The target was a DUF1934 domain-containing protein from Lactobacillales, possibly a single domain of the full protein. The binder was a 79-residue minibinder built mostly from helices. Both the structures and the outcomes below were computed, by modelling each complex and judging its interface; nothing was measured, and whether any of these designs binds is unknown.

Target sequence: MKLTIETVLSQGGETMKQRMLADATRLRKDSGFVLSYVEEETNTRVKIEVNTTEATPQVTLHRQGDVRSQMDFHHTKATKGIYELGAGRQMHFEIRTKQVHLEETEEMVLLVLEYQLFQQKQLITSSLVTFQLQIKENV

Starting binder sequence: MSASQERFIKKLVKIFAKIVFNVFNDDDDEDFEDAFEDDDLDDDELDEILEITKKVVIHPLGSLRYIKYIAKVLRKLRK

The predicted pose of the binder on its target:
């Protein structure tokens, strides 16, 4: 399945936009679904767990490669981003999620994450990320 | 890539390099730029910090197309 990832990244009042394409799979679960794809240049496996048991989806993003990370997204609570840097070293961020939007049809999945990363109460970056999975090729 | 995009990525790389450096040294608000300019850092430790910084910065950028420029910025910071 074709996954399109669009990111609008902001820092210090400046913005950068970009787009990535990946080949992804979707695993359905009773509680929602998992999207999986590989970031080729870093050889990093990405898994996006989407829990749909409540009115607003809860999202966990895992990256497993040379640098491992987990980012939790919750609409109403501050959550953590943890990067495992090796040798027992961890880098921690506070994640404040402004939006989690999920739209599912027979043809596509649209997931929108808008969030901010904080460290020591300082805003590091703001991100608006759109994941669009095409389930069925052109009808 | 535009001059404004290069400036953005350079600033982002410096921010994340400082964060990674502080994790390795566990010293709050040490003079990160001074440590880079002096030969006080172990070359192997500096190389590790910069390699990790490259991998971490790619995450918020959401794209691999900038990895060569990120590596270039990191090599400049090493000097």
């Amino acid at each position: 399945m074709k996954l399109t990832i669009e990111t609008v990244l902001s820092q210090g009042g400046e913005t950068m936009k970009q787009r990535m394409l990946a080949d992804a799979t979707r695993l359905r679960k009773d509680s929602g679904f998992v999207l999986s794809y590989v970031e080729e240049e870093t050889n990093t496996r990405v898994k996006i767990e989407v829990n749909t048991t409540e009115a607003t989806p809860q999202v966990t993003l895992h990256r497993q490669g040379d640098v491992r990370s987990q980012m939790d997204f919750h609409h109403t609570k501050a959550t953590k981003g943890i990067y495992e840097l090796g040798a027992g070293r961890q880098m921690h961020f506070e994640i404040r999620t402004k939006q989690v939007h999920l739209e599912e049809t027979e043809e596509m999945v649209l997931l929108v994450l808008e969030y901010q990363l904080f460290q020591q109460k300082q805003l590091i970056t703001s991100s608006l990320v759109t994941f669009q999975l095409q389930i069925k090729e052109n009808v | 890539m535009s001059a404004s995009q290069e400036r953005f990525i350079k600033k982002l790389v410096k921010i994340f390099a400082k964060i990674v450096f502080n994790v390795f040294n566990d010293d709050d608000d040490e003079d990160f730029e001074d440590a880079f300019e002096d030969d006080d850092l172990d070359d192997d430790e500096l190389d590790e910090i910069l390699e990790i910084t490259k991998k971490v910065v790619i995450h918020p950028l959401g794209s691999l197309r900038y990895i060569k420029y990120i590596a270039k910025v990191l090599r400049k910071l090493r000097k």

The site lay mostly on the target's strands. It mixed nonpolar side chains (Leu9, Met16, Leu85, Met91, Phe93, Ile124) with charged ones (Glu14, Glu41, Arg63, Asp66, Arg89). The binder met it with helix 1, helix 3 and the loop after helix 3. That starting design was the first current lead.

Round 1 brought two replacements in helix 1, p.Phe8Leu and p.Phe16Arg. Phe8 had lain against the target's Leu9, Ser10, Gln11, Glu14, Thr15 and Met16, and Phe16 against its Phe93 and Ile124. The pair came out far behind in the prediction, and the current lead stood. The model placed the variant too uncertainly for new contacts to be read. A charged arginine facing Phe93 and Ile124 probably suited that nonpolar patch poorly, though the loss of Phe8 may have mattered as much.

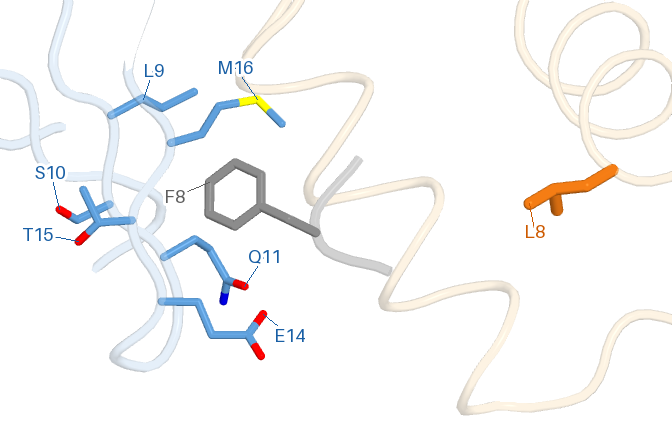
Close-up of p.Phe8Leu laid onto the earlier design's pose, with the old side chain gray, the new one orange and the target's Leu9, Ser10, Gln11, Glu14, Thr15 and Met16 blue. Throughout, dashed lines are the polar contacts of just the one model drawn; the text goes by what most predictions agree on, which may be fewer bonds.

Next came p.Ile19Leu with p.Val20Leu, also in helix 1. Ile19 had rested on the target's Met91, Phe93, Gln119 and Ile124, while Val20 only grazed Leu85 and Met91. Far behind the current lead is where this pair came out in the prediction, so it was dropped. No reliable placement emerged. Leucine is as nonpolar as the residues it replaced, so a difference in side-chain shape is the likelier cause.

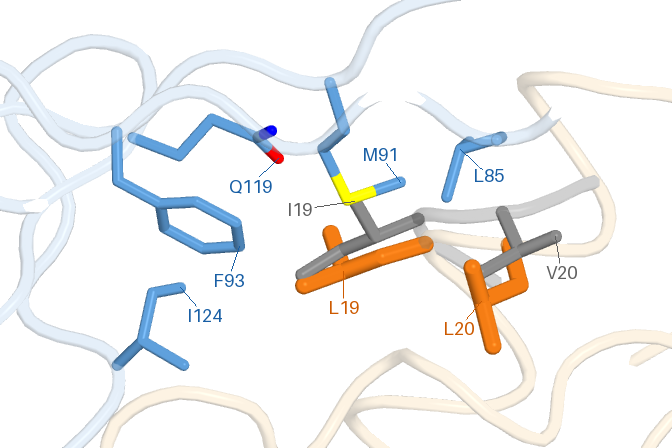
Close-up of p.Ile19Leu and p.Val20Leu near the target's Leu85, Met91, Phe93, Gln119 and Ile124.

Round 3 moved to the loop after helix 3, with p.Leu64Asn and p.Tyr66Pro. Leu64 had sat against the target's Glu41, and Tyr66 against its Met16 and Gln18. The prediction put the variant level with the current lead, which was kept. Asn64 still lay against Glu41, but Pro66 held no lasting contact with the target. The contacts don't show what, if anything, made up for the lost tyrosine.

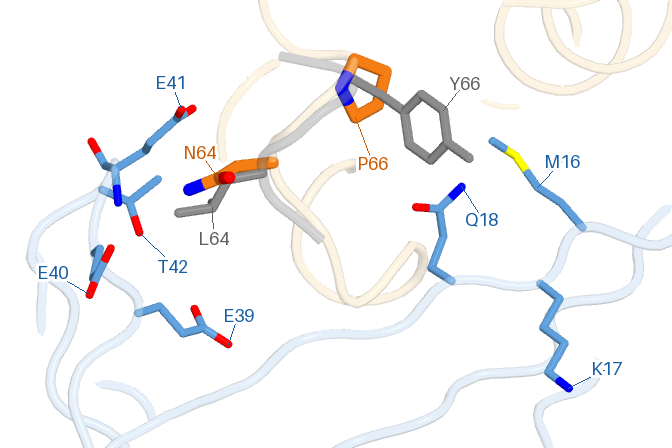
Close-up of p.Leu64Asn and p.Tyr66Pro near the target's Met16, Gln18, Glu39, Glu41 and Thr42.

Two more loop positions followed, as p.Asp28Gly and p.Ser63Val. Asp28 had only brushed the target's Gln120, and Ser63 its Gln18. This round came out behind in the prediction and was not carried forward. Neither new residue kept a steady contact, and the binder shifted on the target. Val23 gained a backbone hydrogen bond to Arg89, Phe24 reached Leu85 and the binder's Leu61 met the target's Leu61. In exchange, Ile52 left Leu85 and Lys55 lost its salt bridge with Asp66. That lost charge pairing may be part of the cost.

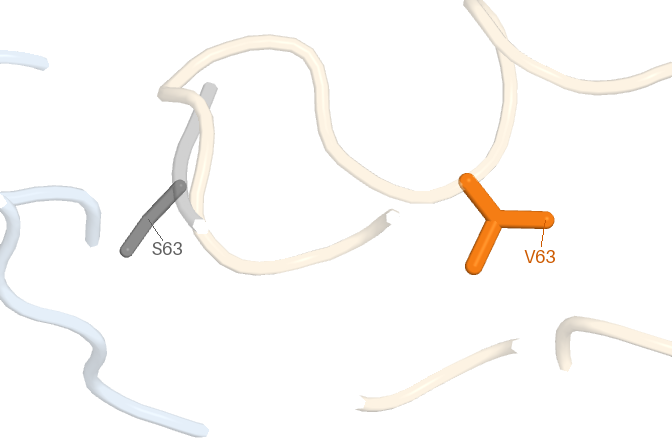
Close-up of p.Ser63Val, with the old binder laid onto the new pose and no target residue near enough to be drawn.

In round 5 the replacements were p.Gln5Phe and p.Val20Lys, both in helix 1. Gln5 had lain against the target's Met16; Val20 lightly touched Leu85 and Met91. Again the variant came out far behind in the prediction, leaving the current lead in place. With no dependable pose, there were no new contacts to compare. A charged lysine was probably a poor match for Leu85 and Met91, but p.Gln5Phe cannot be cleared of blame.

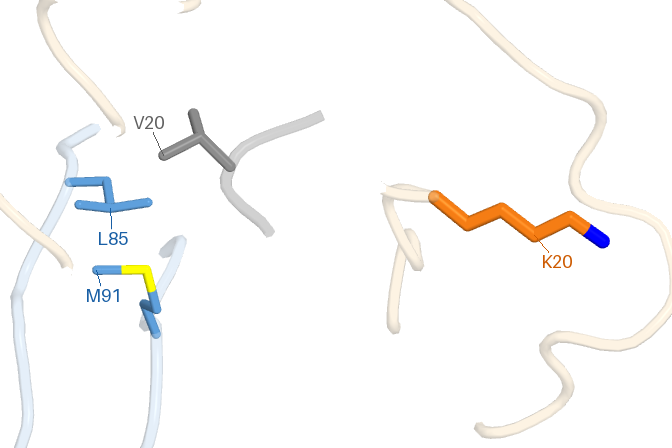
Close-up of p.Val20Lys laid onto the earlier design's pose, near the target's Leu85 and Met91.

Round 6 paired p.Ser63Ala with p.Arg65Met in the loop. Both old residues had made only slight contact with the target's Gln18. The pair came out behind in the prediction, and the current lead went on unchanged. Ala63 touched nothing steadily, while Met65 settled against Thr42. The pose moved: Val20 gained Met91, but Lys55 lost its salt bridge with Asp66 and Leu64 came away from Glu41. Replacing Arg65 also removed a positive charge from a loop near the acidic Glu41, which may have hurt.

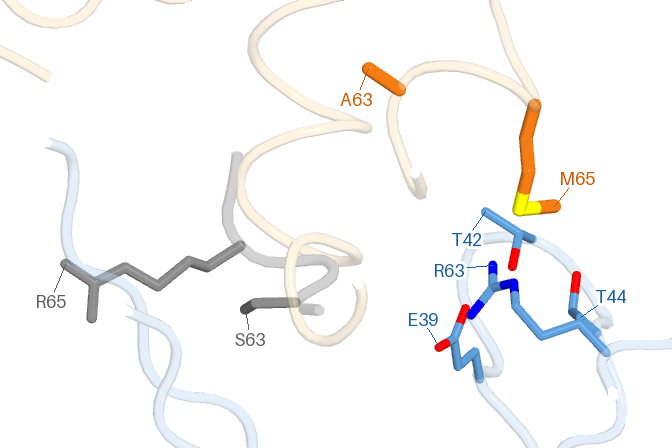
Close-up of p.Arg65Met and p.Ser63Ala, with the old binder laid onto the new pose, near the target's Glu39, Thr42, Thr44 and Arg63.

Then p.Lys11Leu in helix 1 was joined to p.Leu61Tyr at the end of helix 3. Lys11 had skimmed the target's Gln11 and Gly12. Leu61 had rested on Leu9, and its backbone had hydrogen-bonded to Gln18. In the prediction the double replacement came out behind, so it was set aside. Leu11 did lie against Gln11, but Tyr61 only grazed Gln18 and Arg63, and neighboring Pro60 lost Leu9. The larger tyrosine probably fitted poorly where leucine had been.

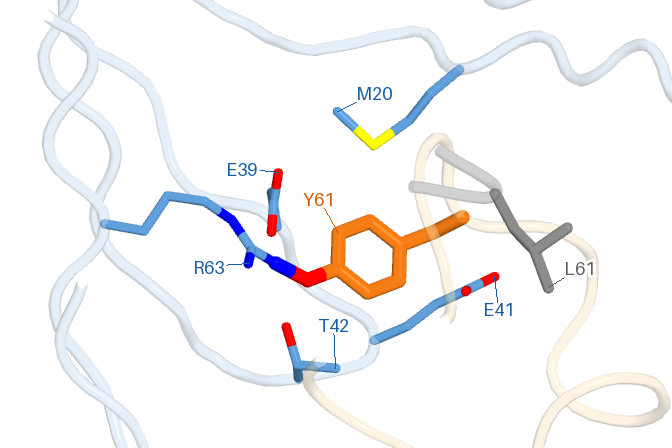
Close-up of p.Leu61Tyr, with the old binder laid onto the new pose, near the target's Met20, Glu39, Glu41, Thr42 and Arg63.

Round 8 tested p.Gly62Ser and p.Leu64Asn together. Gly62 had barely met the target's Gln18 and Met20, and Leu64 had lain against Glu41. This variant came out ahead in the prediction and became the current lead. Ser62 hydrogen-bonded to Arg63. Asn64 stayed against Glu41 and added hydrogen bonds there through both its side chain and its backbone, while His59 gained one to Ser69. Lys55 lost its salt bridge with Asp66 and its contact with Val67, and Pro60 lost Leu9. Polar side chains probably suited this polar edge better, though the two replacements were not separated.

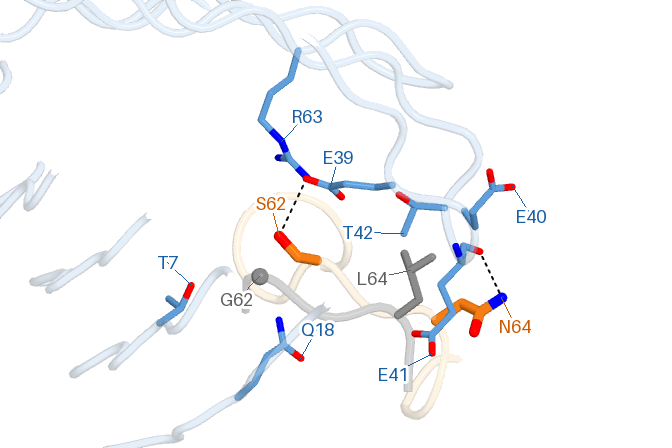
Close-up of p.Leu64Asn and p.Gly62Ser near the target's Gln18, Glu39, Glu41, Thr42 and Arg63.

From that new lead, p.Phe24Tyr and p.Asn64Asp were made. Phe24 lay against the target's Arg89, and Asn64 held its hydrogen bonds to Glu41. The result came out far behind in the prediction, and the lead from round 8 was retained. Tyr24 still rested on Arg89, but Asp64 had left Glu41 and sat by Asp66 in a shifted pose. His59 lost its hydrogen bonds to Arg63 and Ser69; Pro60 regained Leu9. A negative charge at 64 was likely repelled by Glu41.

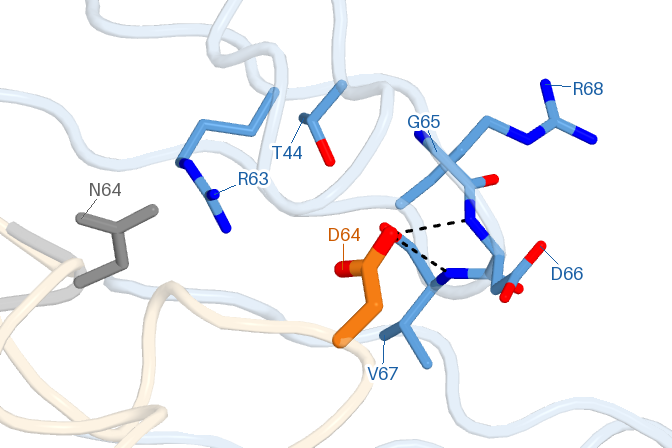
Close-up of p.Asn64Asp, with the old binder laid onto the new pose, near the target's Thr44, Arg63, Asp66, Val67 and Arg68.

Round 10 put polar residues into helix 1, as p.Ile15Gln and p.Val23Ser. Ile15 had rested on the target's Gln11 and Ile124, and Val23 on Leu85, Arg89, Gln90 and Met91. Behind the current lead in the prediction, the variant was not kept. Both new side chains only skimmed the same neighborhoods, and Ser62 lost its hydrogen bond to Arg63, though Val56 gained Val67. Serine is smaller and more polar than valine, which may explain the thinner contact at 23.

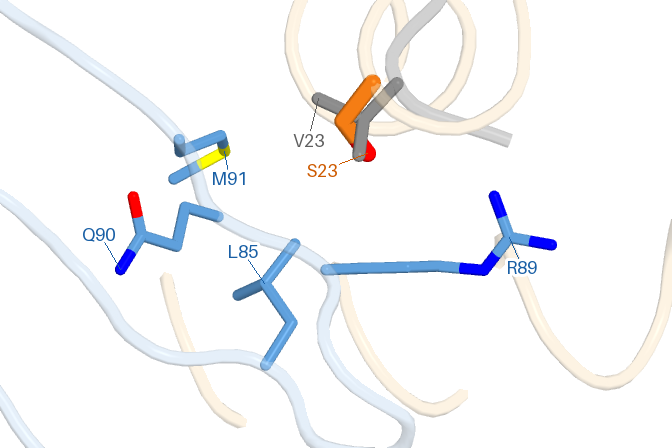
Close-up of p.Val23Ser near the target's Leu85, Arg89, Gln90 and Met91.

The following round combined p.Phe8Thr in helix 1 with p.Val56Trp in helix 3. Phe8 covered the target's stretch from Leu9 to Met16, and Val56 lay against Met91. The pair came out far behind in the prediction, so the current lead survived. No firm pose was found. Threonine is too small to fill phenylalanine's space and tryptophan is much larger than valine; either mismatch could be responsible.

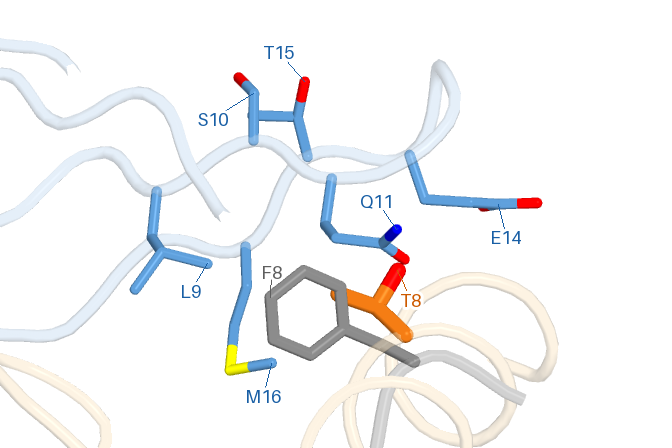
Close-up of p.Phe8Thr near the target's Leu9, Ser10, Gln11, Glu14, Thr15 and Met16.

Round 12 stayed nonpolar, with p.Val23Leu and p.Ile52Phe. Val23 had touched the target's Leu85, Arg89, Gln90 and Met91, and Ile52 had rested on Leu85. The prediction separated the variant from the current lead by next to nothing, and the lead was kept. Leu23 now met only Arg89, while Phe52 reached Leu85 and Arg89. Lys11 gained a salt bridge with Glu14, Lys55 exchanged Asp66 for Val67, and His59 hydrogen-bonded to Tyr83. Ser62 and Ser63 lost their hydrogen bonds to Arg63 and Glu41. Gains and losses may simply have balanced.

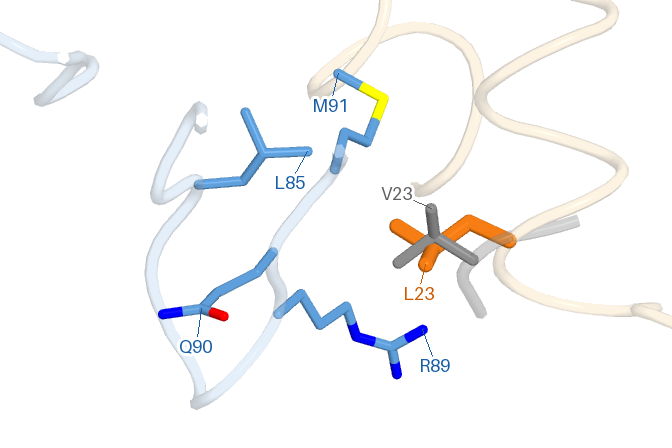
Close-up of p.Val23Leu near the target's Leu85, Arg89, Gln90 and Met91.

In round 13, p.Phe16Ile was joined by p.Lys55Leu. Phe16 had lain against the target's Met91, Phe93 and Ile124, and Lys55 beside Asp66. The variant came out behind in the prediction and went no further. Ile16 merely grazed Phe93 and Ile124, while Leu55 rested on Thr42 and Val67. His59 gained Tyr83 and Pro60 gained Leu9, but hydrogen bonds from His59 and Ser62 to Arg63, and from His59 to Ser69, disappeared. Giving up a positive charge beside Asp66 may have contributed.

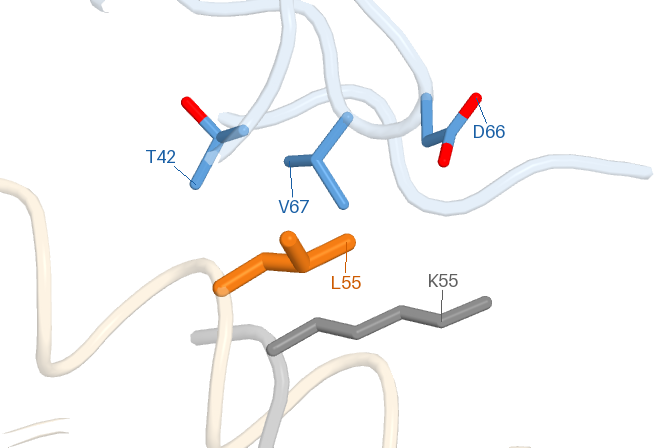
Close-up of p.Lys55Leu near the target's Thr42, Asp66 and Val67.

Helix 3 took both replacements in round 14, p.Ile52Ser and p.Pro60His. Ile52 had rested on the target's Leu85, and Pro60 had only brushed Leu9 and Arg63. This variant came out far ahead in the prediction and became the current lead. Ser52 made no steady contact, but His60 hydrogen-bonded to Tyr83 and Thr125. Phe16 reached Tyr83, Val20 reached Met91, and the His59 side chain hydrogen-bonded to the backbone of Val67. Ile19 lost Phe93 and Val23 lost Leu85. Histidine's side chain can hydrogen-bond where proline's cannot, a likely part of the gain, though p.Ile52Ser was never tested alone.

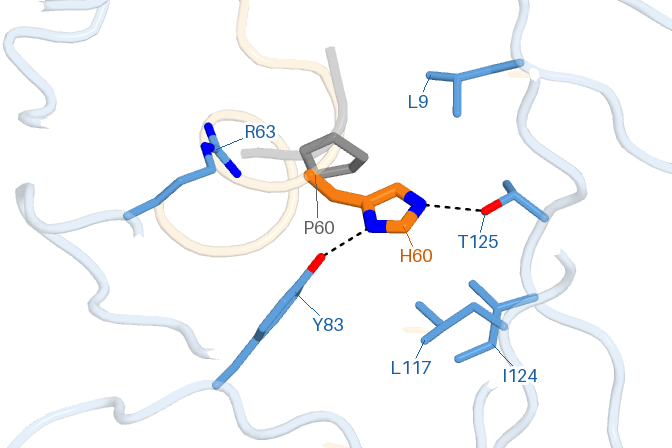
Close-up of p.Pro60His near the target's Leu9, Arg63, Tyr83, Leu117, Ile124 and Thr125.

Building on that, round 15 made p.Ile15Asp and p.Leu50Phe. Ile15 had lain against the target's Ile124; Leu50 had no steady contact. The two designs came out level in the prediction, and the current lead was kept. Asp15 hydrogen-bonded to Gln11 and Gln122, Phe50 still touched nothing lastingly, and Val20 lost Met91. The new polar contacts may have offset the lost nonpolar ones.

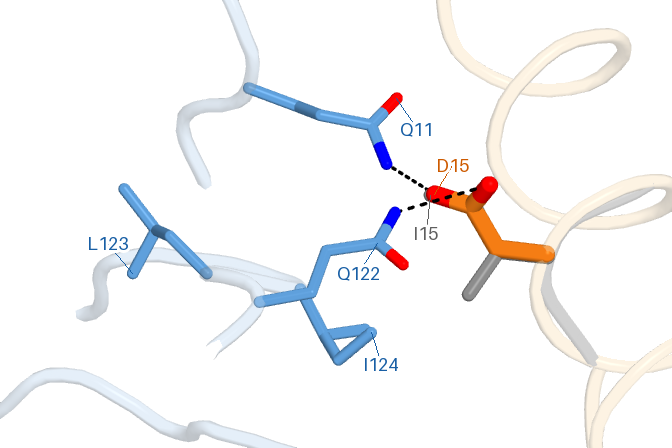
Close-up of p.Ile15Asp near the target's Gln11, Gln122, Leu123 and Ile124.

Round 16 replaced two helix 3 residues, as p.Val56Met and p.Leu61His. Val56 had rested on the target's Tyr83 and Met91, and Leu61 had offered a backbone hydrogen bond to Gln18. Despite a fuller set of local contacts, the variant came out far behind in the prediction, and the current lead held. Met56 touched Tyr83, Leu85, Met91 and Phe93; His61 met Leu9 and Met16 and kept the bond to Gln18. Phe16, however, lost Tyr83 and Met91. Those contacts alone don't account for so large a drop.

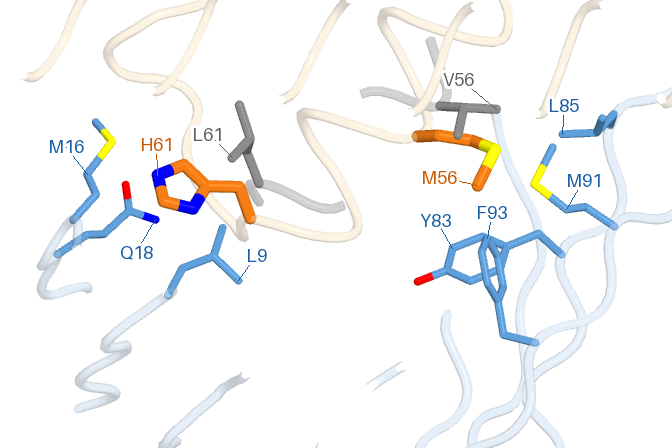
Close-up of p.Val56Met and p.Leu61His near the target's Leu9, Met16, Gln18, Tyr83, Leu85, Met91 and Phe93.

Round 17 returned to helix 1 with p.Arg7Ser and p.Phe16Leu. Arg7 had formed a salt bridge with the target's Glu14, and Phe16 had lain against Tyr83, Met91, Phe93 and Ile124. Once more the prediction showed no real difference, and the current lead was not replaced. Ser7 hydrogen-bonded to Glu14, Lys11 formed a salt bridge with it, and Leu16 only skimmed Met91 and Ile124. Lys11 may have made up for the charge lost at position 7.

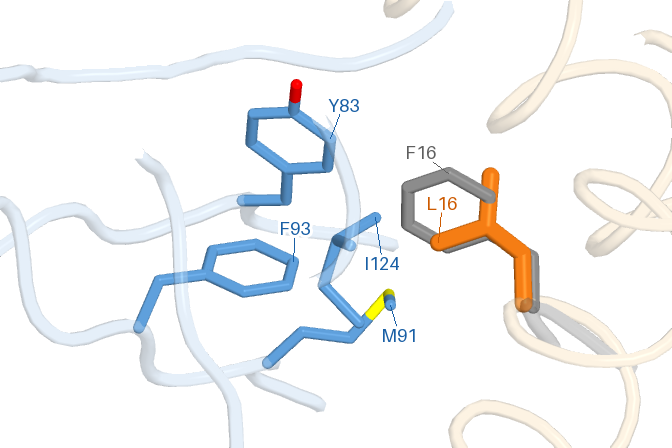
Close-up of p.Phe16Leu near the target's Tyr83, Met91, Phe93 and Ile124.

The overall best was therefore the lead from round 14, which carried p.Ile52Ser, p.Pro60His, p.Gly62Ser and p.Leu64Asn and came out far ahead of the starting design in the prediction.

Final binder sequence: MSASQERFIKKLVKIFAKIVFNVFNDDDDEDFEDAFEDDDLDDDELDEILESTKKVVIHHLSSNRYIKYIAKVLRKLRK

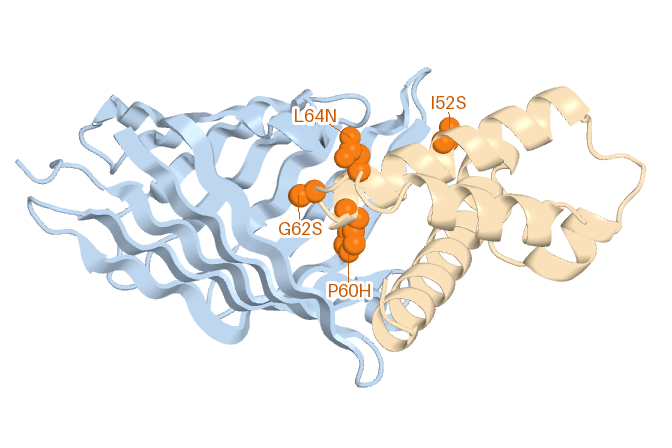
The whole final complex, with the target pale blue, the binder pale orange and the side chains that differ from the start shown as orange spheres.

Taken together, the predictions favor a binder that sets a nonpolar helix 1 against the target's strands and a polar end of helix 3 and loop against its edge. On helix 1, they favor keeping Phe8 over Leu9 to Met16, and Ile19 and Val20 near Met91; every variant that changed these fell far behind, though always in pairs. Position 16 wants a nonpolar side chain, with leucine tolerated and arginine best avoided. Valine or leucine served at 23, whereas serine appeared in a weaker pair. Position 15 was less strict, since aspartate came out level although glutamine sat in a losing pair.

On helix 3, the predictions favor valine at 56 over tryptophan or methionine, and leucine at 61 over tyrosine or histidine, again with partners that blur the blame. Histidine at 60 can hydrogen-bond to Tyr83 and Thr125, and position 52 need not be nonpolar. In the loop, serine at 62 can reach Arg63, serine at 63 looks preferable to valine or alanine, and asparagine at 64 suits Glu41. Aspartate at 64 is best avoided, since it would set a negative charge against an acidic part of the target.